# Nanobody mutants against a DUF1508 domain-containing protein

Target, a DUF1508 domain-containing protein from Neisseriaceae: MSGKFEISASSNGKFLFNLKARNGQVILTSQLFDSLHHAVEAAQALQQDNKLADRIHRKVSTAGEPYFSIHGDGDKVIARSQMYSSNTAMEKGIDSVLEHAPQALLVDTTAE

Starting nanobody, numbered sequentially along the chain: EVQLVESGGGLVQAGGSLRLSCVASGISLRNSINAWYRQPPGNERDWVATIGSHATDYADSVKGRFTVSRDNAKNTLYLQMNSLEPEDTATYYCWDYRRPIWGQGTLVTVSS

This is the structural model for those sequences.
């Protein structure tokens, strides 16, 4: 079973995607998009980007927790990870994104 | 084997209407994200419309004139095209984001 880019609607009529690993864990959550198509295109762009590793920016929260974000055109943040307990855990999360994104199918969960 | 087969194209006078169909086999369109694209003669493929379970989205050039819909019982995607203009002349393709394979398309020619 591959991972998934799940497209969802927010309560404000905006849209987002989550990248889920094979085990169902959310490993990326996107920014909010004004339209369904923009969310779909953003997910597809990550799926098809053969240099996705170059768009990953490693960061540290104000509480000292490692995390990473994915940047798109114009250096805009497209998606971010959860907070991790260590740099080692964050690097496994990055590896998981790079493993799952090219094979992840785009699916619609707005009906749930 | 997954297939998406477009039909319903033809020659139509400006101001007229056509309904395009896309029958899916080997995959259910339920909970899918589907789209219509078109390729005008000598030009690149352009996005037309996108449909999910609870939202639709349209390119500005077709908004108000075209309606995308889906009949899950017939596993069929539709594009209702009204108030057709010569610039709508193109080969129209349907798309499923889970199986990114293009079909033959269906040609629409709008005469002045």
């Amino acid at each position: 079973m591959s991972g998934k880019f799940e497209i969802s609607a927010s309560s404000n009529g905006k849209f987002l995607f989550n990248l889920k690993a094979r085990n169902g864990q959310v490993i990326l959550t996107s920014q909010l998009f004004d339209s369904l198509h923009h969310a779909v295109e953003a997910a597809q762009a990550l799926q098809q980007d053969n240099k996705l590793a170059d768009r990953i920016h490693r960061k540290v929260s104000t509480a000292g927790e490692p995390y990473f974000s994915i940047h798109g055109d114009g250096d805009k943040v497209i998606a971010r990870s959860q907070m991790y307990s260590s740099n080692t855990a964050m690097e496994k999360g990055i590896d998981s994104v790079l493993e799952h994104a090219p094979q992840a199918l785009l699916v619609d969960t707005t009906a749930e | 084997e997954v297939q998406l087969v477009e039909s319903g194209g033809g020659l139509v006078q400006a101001g007229g209407s056509l309904r395009l169909s896309c029958v899916a086999s080997g995959i259910s369109l339920r909970n899918s994200i589907n789209a219509w694209y078109r390729q005008p003669p000598g030009n690149e493929r352009d996005w037309v419309a996108t449909i999910g379970s609870h939202a639709t989205d349209y390119a500005d050039s077709v908004k108000g004139r075209f309606t995308v819909s889906r009949d899950n019982a017939k596993n069929t995607l539709y594009l209702q095209m009204n108030s057709l203009e010569p610039e709508d002349t193109a080969t129209y393709y349907c798309w499923d984001y889970r199986r990114p394979i293009w079909g033959q398309g269906t040609l629409v020619t709008v005469s002045s």

All structures were computed, and the binding outcomes are predictions drawn from those models rather than measurements.

## 1. H54G

H54G in CDR2 was predicted to strengthen binding relative to the starting nanobody and became the reference. The histidine had rested against target A111, whereas the glycine formed a backbone hydrogen bond with target T110. Binder S53 also bonded to T110, and binder Y37 and Y97 to target E41, although binder R98 lost contact with target V107. Removing the ring may have let CDR2 settle against this target loop.

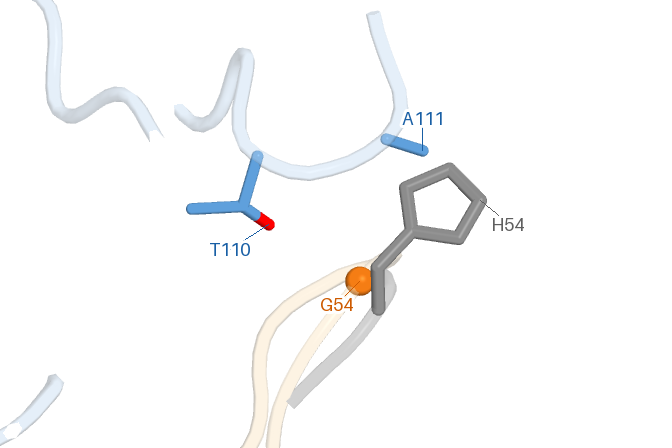
H54G beside T110 and A111, with the old side chain in gray, the new one in orange and target residues in blue. Here and below, any dashes link polar atoms that lie close in one sampled model; the text follows the consensus of the predictions, so the two can differ.

## 2. A55R

Predicted affinity decreased sharply with A55R in CDR2. The alanine had fitted against target F15 and L36; the arginine kept F15 but exchanged L36 for T110. Binder T50 lost its contacts with target L36 and H37, and binder I33 lost target I7. A long, charged side chain probably suited this hydrophobic patch poorly and displaced its neighbors.

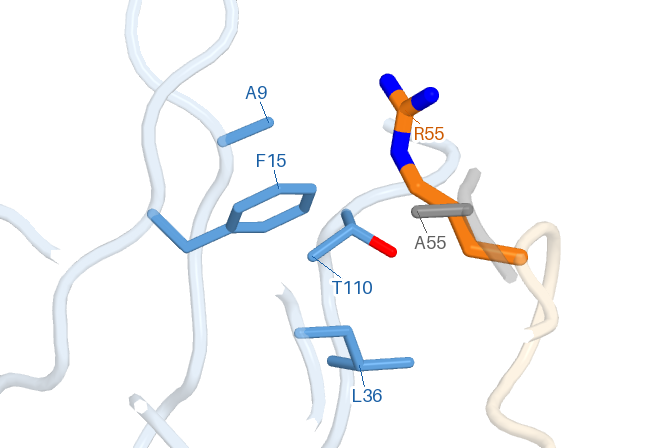
A55R with target A9, F15, L36 and T110.

## 3. I51Y

I51Y in CDR2 was predicted to weaken binding. Both side chains only grazed target L36, so the effect was probably indirect. Despite new contacts with target I7 and V107, the hydrogen bonds from binder S53 and G54 to target T110 disappeared, as did that from binder Y37 to target E41. The larger ring may have shifted CDR2.

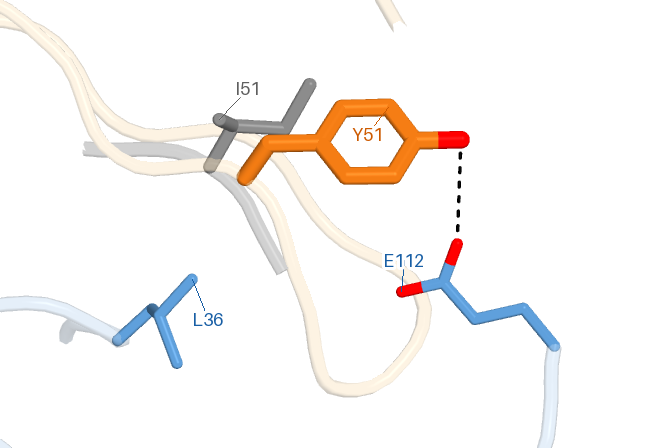
I51Y with target L36 and E112.

## 4. P100R

P100R in CDR3 produced a large increase in predicted affinity and became the reference. The proline had made no stable contact with the target. The arginine lay along target Q47 and hydrogen-bonded to both that residue and the backbone of target P102. Its reach probably extended the interface, although release from proline's backbone constraint may also have contributed.

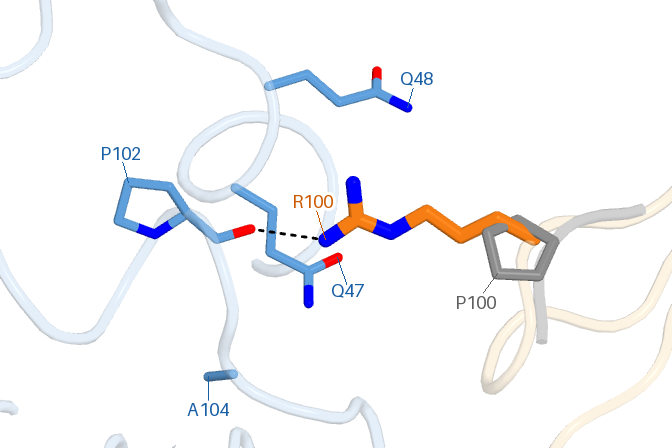
P100R with target Q47, Q48, P102 and A104.

## 5. S32D/G52S/G54E/Y97T

S32D/G52S/G54E/Y97T was predicted to weaken binding greatly. In CDR3, Y97 had covered target V40, Q44 and L106 and bonded to E41, whereas threonine engaged only L106. In CDR2, S52 met target L36, and E54 traded the bond to target T110 for one to the A9 backbone. D32 in CDR1 stayed peripheral, and binder T50 lost its bond to target H37. Reduced coverage of the target helix was a plausible cause, but no mutation was isolated.

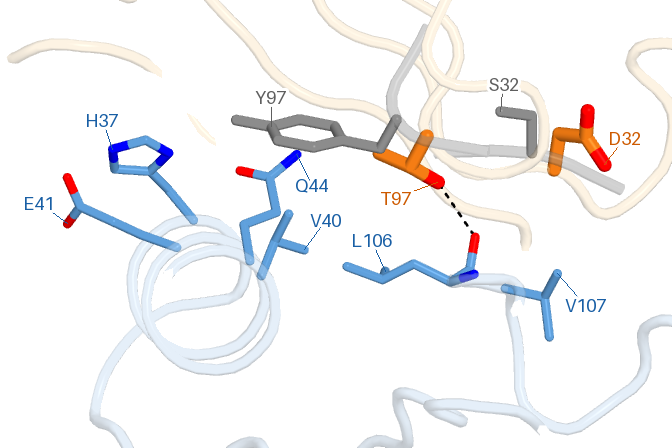
Y97T and S32D with target H37, V40, E41, Q44, L106 and V107.

## 6. D57N

Predicted affinity was essentially unchanged by D57N in CDR2, and the reference was kept. The aspartate had hydrogen-bonded to target S35 and the H37 backbone. Asparagine bonded to the L36 and H37 backbones instead and still lay against H37. Hydrogen bonding by a short side chain thus appeared more important here than negative charge.

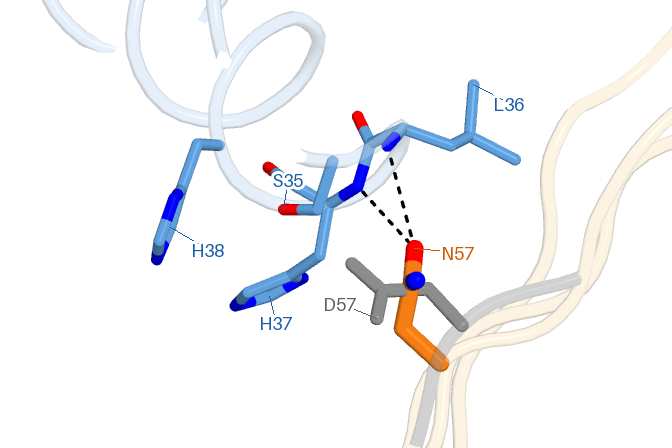
D57N with target S35, L36, H37 and H38.

## 7. T56W/D57T/R98I/R100L

With T56W/D57T/R98I/R100L, predicted affinity decreased. T57 touched target S35 and L36 without the aspartate's hydrogen bonds, and L100 gave up the arginine's bonds to target Q47 and P102. I98 moved from target V107 to L106, while W56 remained marginal. Binder S53 also lost a bond to target D108. The combined loss of polar contacts may have accounted for the decline.

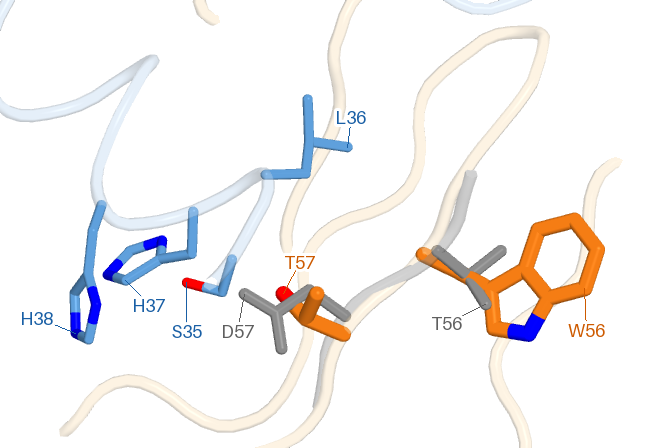
D57T and T56W with target S35, L36, H37 and H38.

## 8. N31E/I33L/I51L/D57K

N31E/I33L/I51L/D57K was predicted to weaken binding severely. The complex could not be modeled reliably, so its contacts were unknown. In the reference, I33 in CDR1 had contacted target I7, V40, L106 and D108, and D57 had bonded to target S35 and H37, while N31 and I51 were peripheral. Disturbing either well-connected position could have been costly.

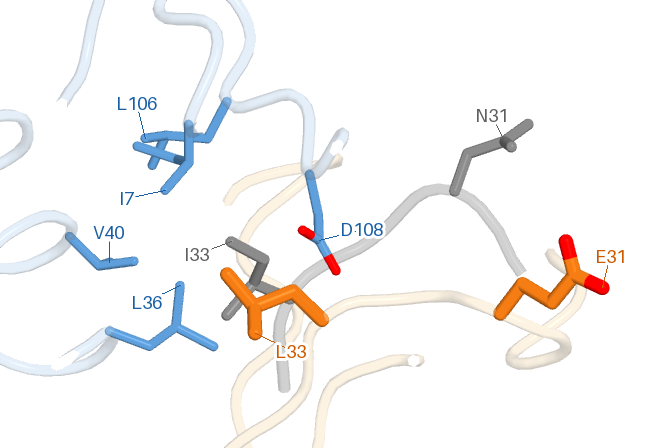
I33L and N31E with target I7, L36, V40, L106 and D108.

## 9. N31R/G52A/A55G/R100L

N31R/G52A/A55G/R100L was predicted to strengthen binding and became the reference. Unlike the loosely placed asparagine, R31 formed a backbone-to-backbone hydrogen bond with target D108, which also gained a salt bridge to framework R70. The added methyl of A52 turned glancing contacts with target L36 and T110 into close packing. G55 gave up packing against target F15 and L36, and L100 lost the bonds to target Q47 and P102.

A closer fit around target D108 and T110 may have outweighed these losses, although no single mutation could be credited. R100L had now appeared in both a less and a more favorable mutant, so the arginine's bonds were not indispensable.

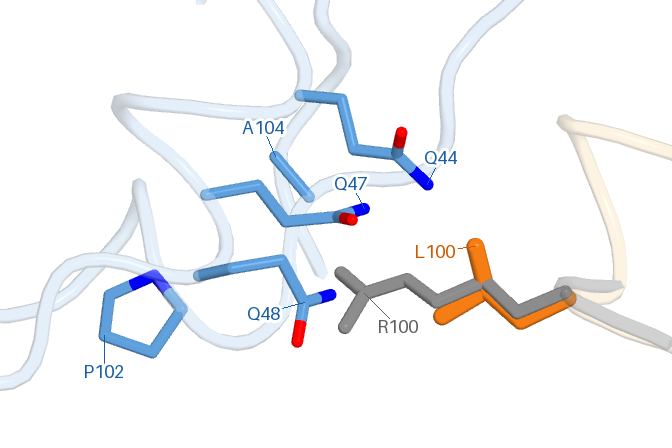
R100L with target Q44, Q47, Q48, P102 and A104.

## 10. R98S

R98S in CDR3 had no appreciable effect on predicted affinity and was not adopted. Packing against target L105 was replaced by a hydrogen bond to the backbone of target L106. The two ways of engaging this strand appeared interchangeable.

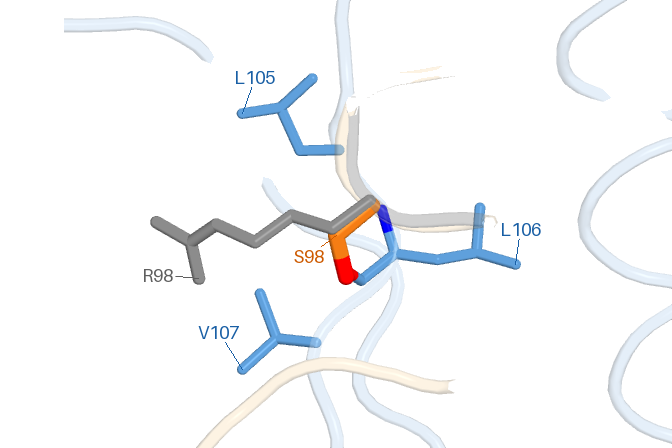
R98S with target L105, L106 and V107.

## 11. R31Q/T50P/T56N/L100Y

Predicted affinity fell steeply for R31Q/T50P/T56N/L100Y, and no dependable binding arrangement emerged. Binder T56 and L100 had been peripheral, and R31 had bonded to target D108 through its backbone. T50 had contacted target L36 and bonded to H37. Proline there would remove the hydroxyl and could distort the binder's strand, although its contribution was not separated.

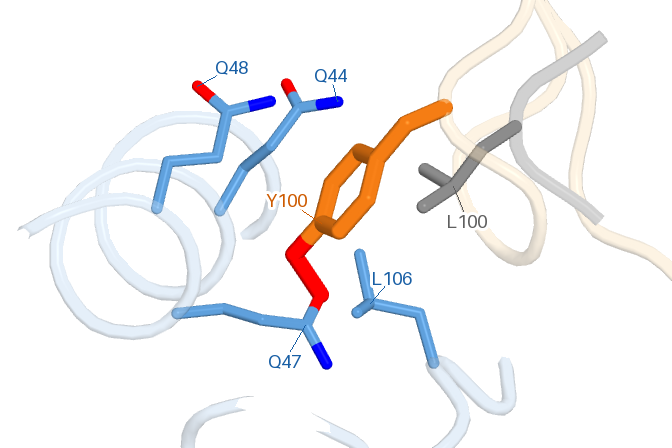
L100Y with target Q44, Q47, Q48 and L106.

## 12. T50H

T50H in CDR2 was predicted to weaken binding substantially. The histidine still contacted target L36 and H37 and additionally reached V40, but lacked the threonine's hydrogen bond to H37. Framework W47 also lost its bond to H37, and binder Y37 and Y97 lost theirs to target E41. The ring probably crowded the helix, and its extra packing did not compensate for the disrupted polar network.

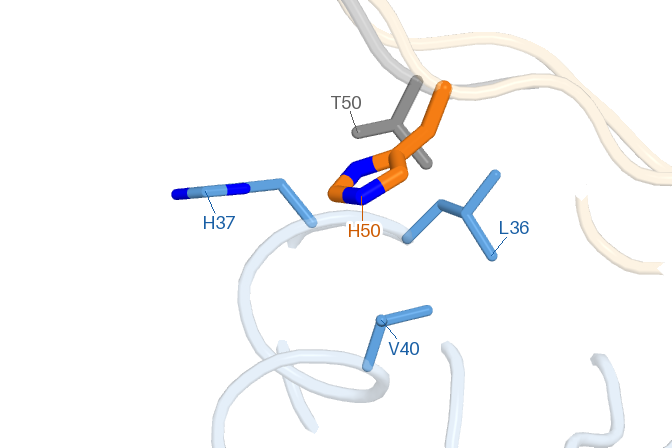
T50H with target L36, H37 and V40.

## 13. I33V

I33V in CDR1 left predicted affinity about the same, and the reference stood. The shorter valine kept target V40 and D108 and exchanged I7 for L106, suggesting that either branched hydrophobic residue could fill the site. The bond between binder Y37 and target E41 was lost without evident cost.

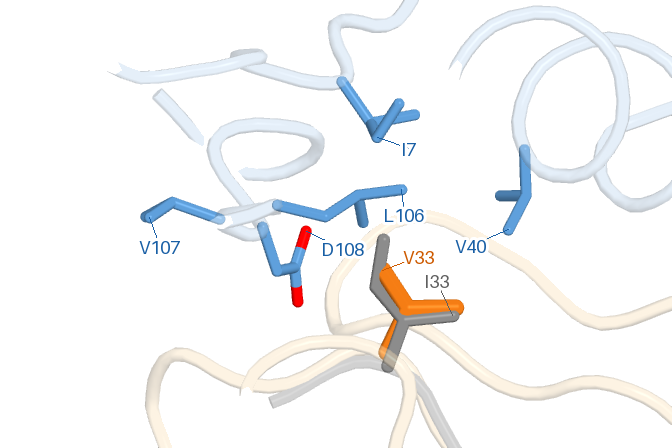
I33V with target I7, V40, L106, V107 and D108.

## 14. G54P/G55L/Y97R/L100F

A large decrease in predicted affinity followed G54P/G55L/Y97R/L100F. P54 lost the backbone bond to target T110, and R97 retained target V40 and Q44 but not E41 or L106. L55 gained contacts with target S8, A9, F15 and L36, and F100 with target Q44. However, binder A52 left target T110 and binder T50 lost its bond to target H37, suggesting that the combined changes unseated CDR2.

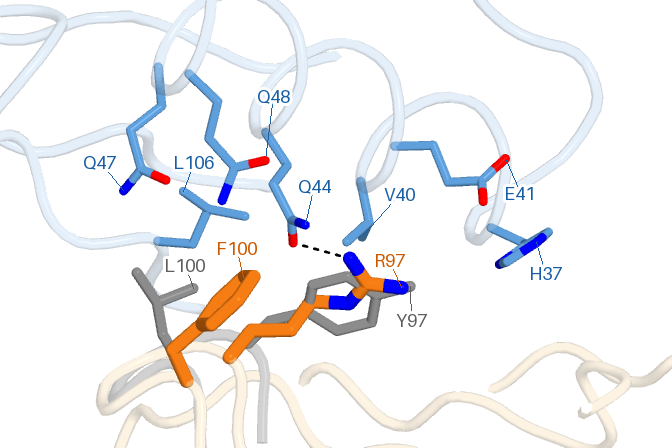
Y97R and L100F with target H37, V40, E41, Q44, Q47, Q48 and L106.

## 15. I33G/G55L/T56V/Y97T

I33G/G55L/T56V/Y97T was predicted to weaken binding markedly, and the binder's placement was too uncertain to assign contacts. The mutations removed or shortened I33 and Y97, which had both covered target V40, and altered two CDR2 residues that had only brushed target L36. Loss of hydrophobic bulk over V40 was one possible explanation.

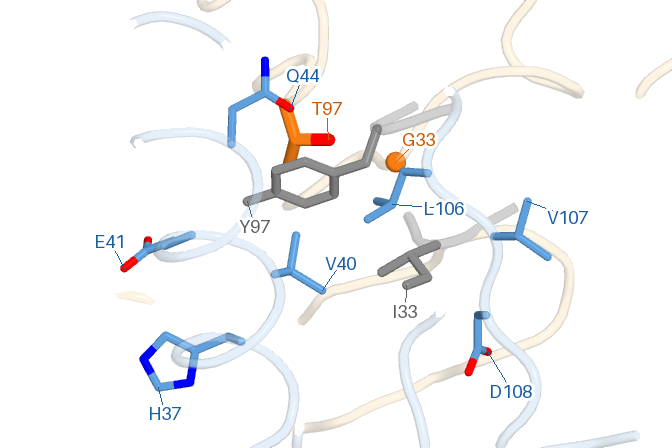
Y97T and I33G with target H37, V40, E41, Q44, L106, V107 and D108.

## 16. S32I/T50V/Y97Q/R98M

For S32I/T50V/Y97Q/R98M, predicted affinity decreased greatly. V50 preserved packing with target L36 and H37 but had no hydroxyl to bond to H37, and binder W47 lost its bond there too. Q97 left target V40, E41 and Q44 for the strand at L105 and L106. M98 kept target L105, and I32 remained peripheral. The added strand contacts apparently could not replace those lost on the helix.

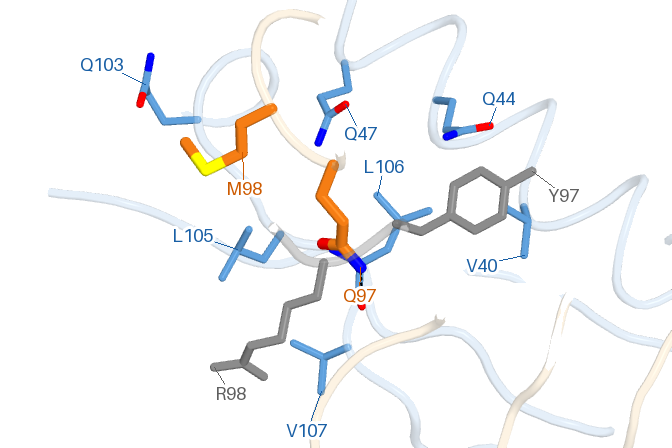
Y97Q and R98M with target V40, Q44, Q47, Q103, L105, L106 and V107.

## 17. G54N

G54N in CDR2 was neutral for predicted affinity and was not carried forward. Asparagine preserved the backbone bond to target T110, added a side-chain bond to that residue's backbone, and lay against target T110 and A111. Glycine was therefore not required. The backbone bond, absent with histidine, glutamate and proline, may have been the important feature.

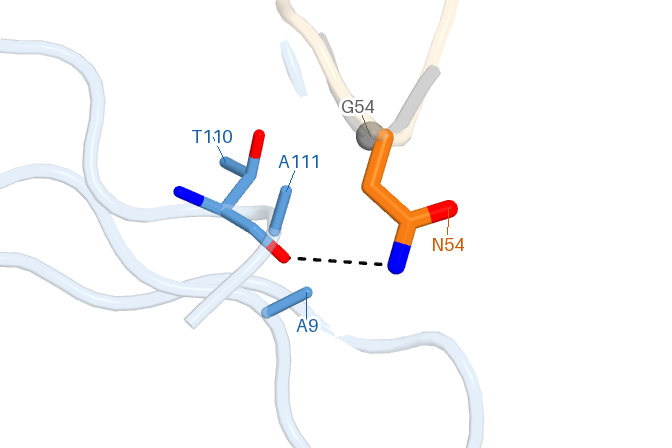
G54N with target A9, T110 and A111.

## 18. R31I/I33K/A52Y/Y97K

R31I/I33K/A52Y/Y97K was predicted to weaken binding drastically and gave no trustworthy complex. Lysines replaced both residues that had covered target V40, tyrosine replaced the small alanine against target L36 and T110, and isoleucine replaced the arginine whose backbone had bonded to target D108. Buried charge and crowding were both plausible causes.

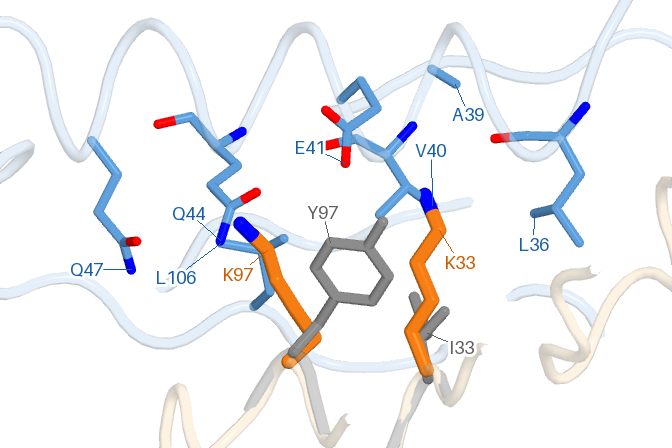
Y97K and I33K, with the mutant laid onto the reference pose, beside target L36, A39, V40, E41, Q44, Q47 and L106.

## 19. R30K

Predicted affinity held steady with R30K in CDR1, and the reference was retained. Both residues only skirted target D108, consistent with a conservative exchange at the rim of the interface.

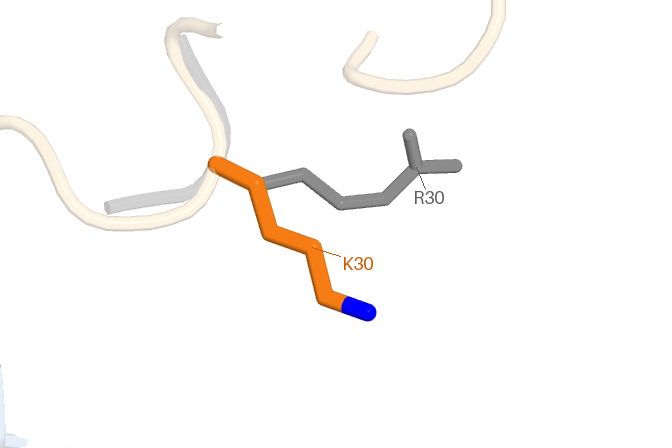
R30K, with no target residue close enough to be drawn.

## Final design and target preferences

The best design was mutant 9, with the sequence: EVQLVESGGGLVQAGGSLRLSCVASGISLRRSINAWYRQPPGNERDWVATIASGGTDYADSVKGRFTVSRDNAKNTLYLQMNSLEPEDTATYYCWDYRRLIWGQGTLVTVSS

It differed from the start by N31R/G52A/H54G/A55G/P100L. Its interface was modeled with confidence, and its predicted affinity was much higher than that of the starting nanobody.

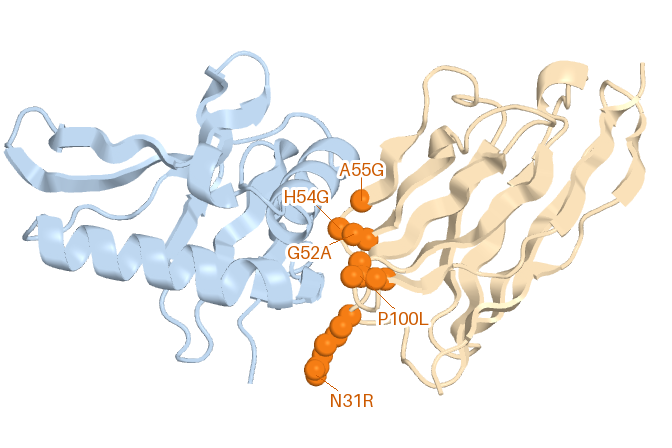
The final complex, with the target in pale blue, the binder in pale orange and side chains that differ from the start as orange spheres.

Along the target helix, the predictions favored keeping binder W47 and the small, hydroxyl-bearing T50 hydrogen-bonded to target H37, with aspartate or asparagine at binder position 57. Over target V40, they favored isoleucine or valine at position 33 and tyrosine at 97. Every mutant lacking Y97 fared much worse, although each carried other mutations.

Around target D108 and T110, the predictions favored backbone hydrogen bonds from binder positions 31, 53 and 54 and a compact CDR2, with glycine or alanine at 52 and 55 and glycine or asparagine at 54. The best design also paired binder R70 with target D108. Arginine was favored over proline at position 100, where leucine was compatible with the best combination, and positions 30 and 98 tolerated the single substitutions tried.

The predictions disfavored bulky replacements at binder positions 50, 51 and 55, and combinations that traded the hydrogen bonds to target H37 or the coverage of V40 for additional contacts elsewhere.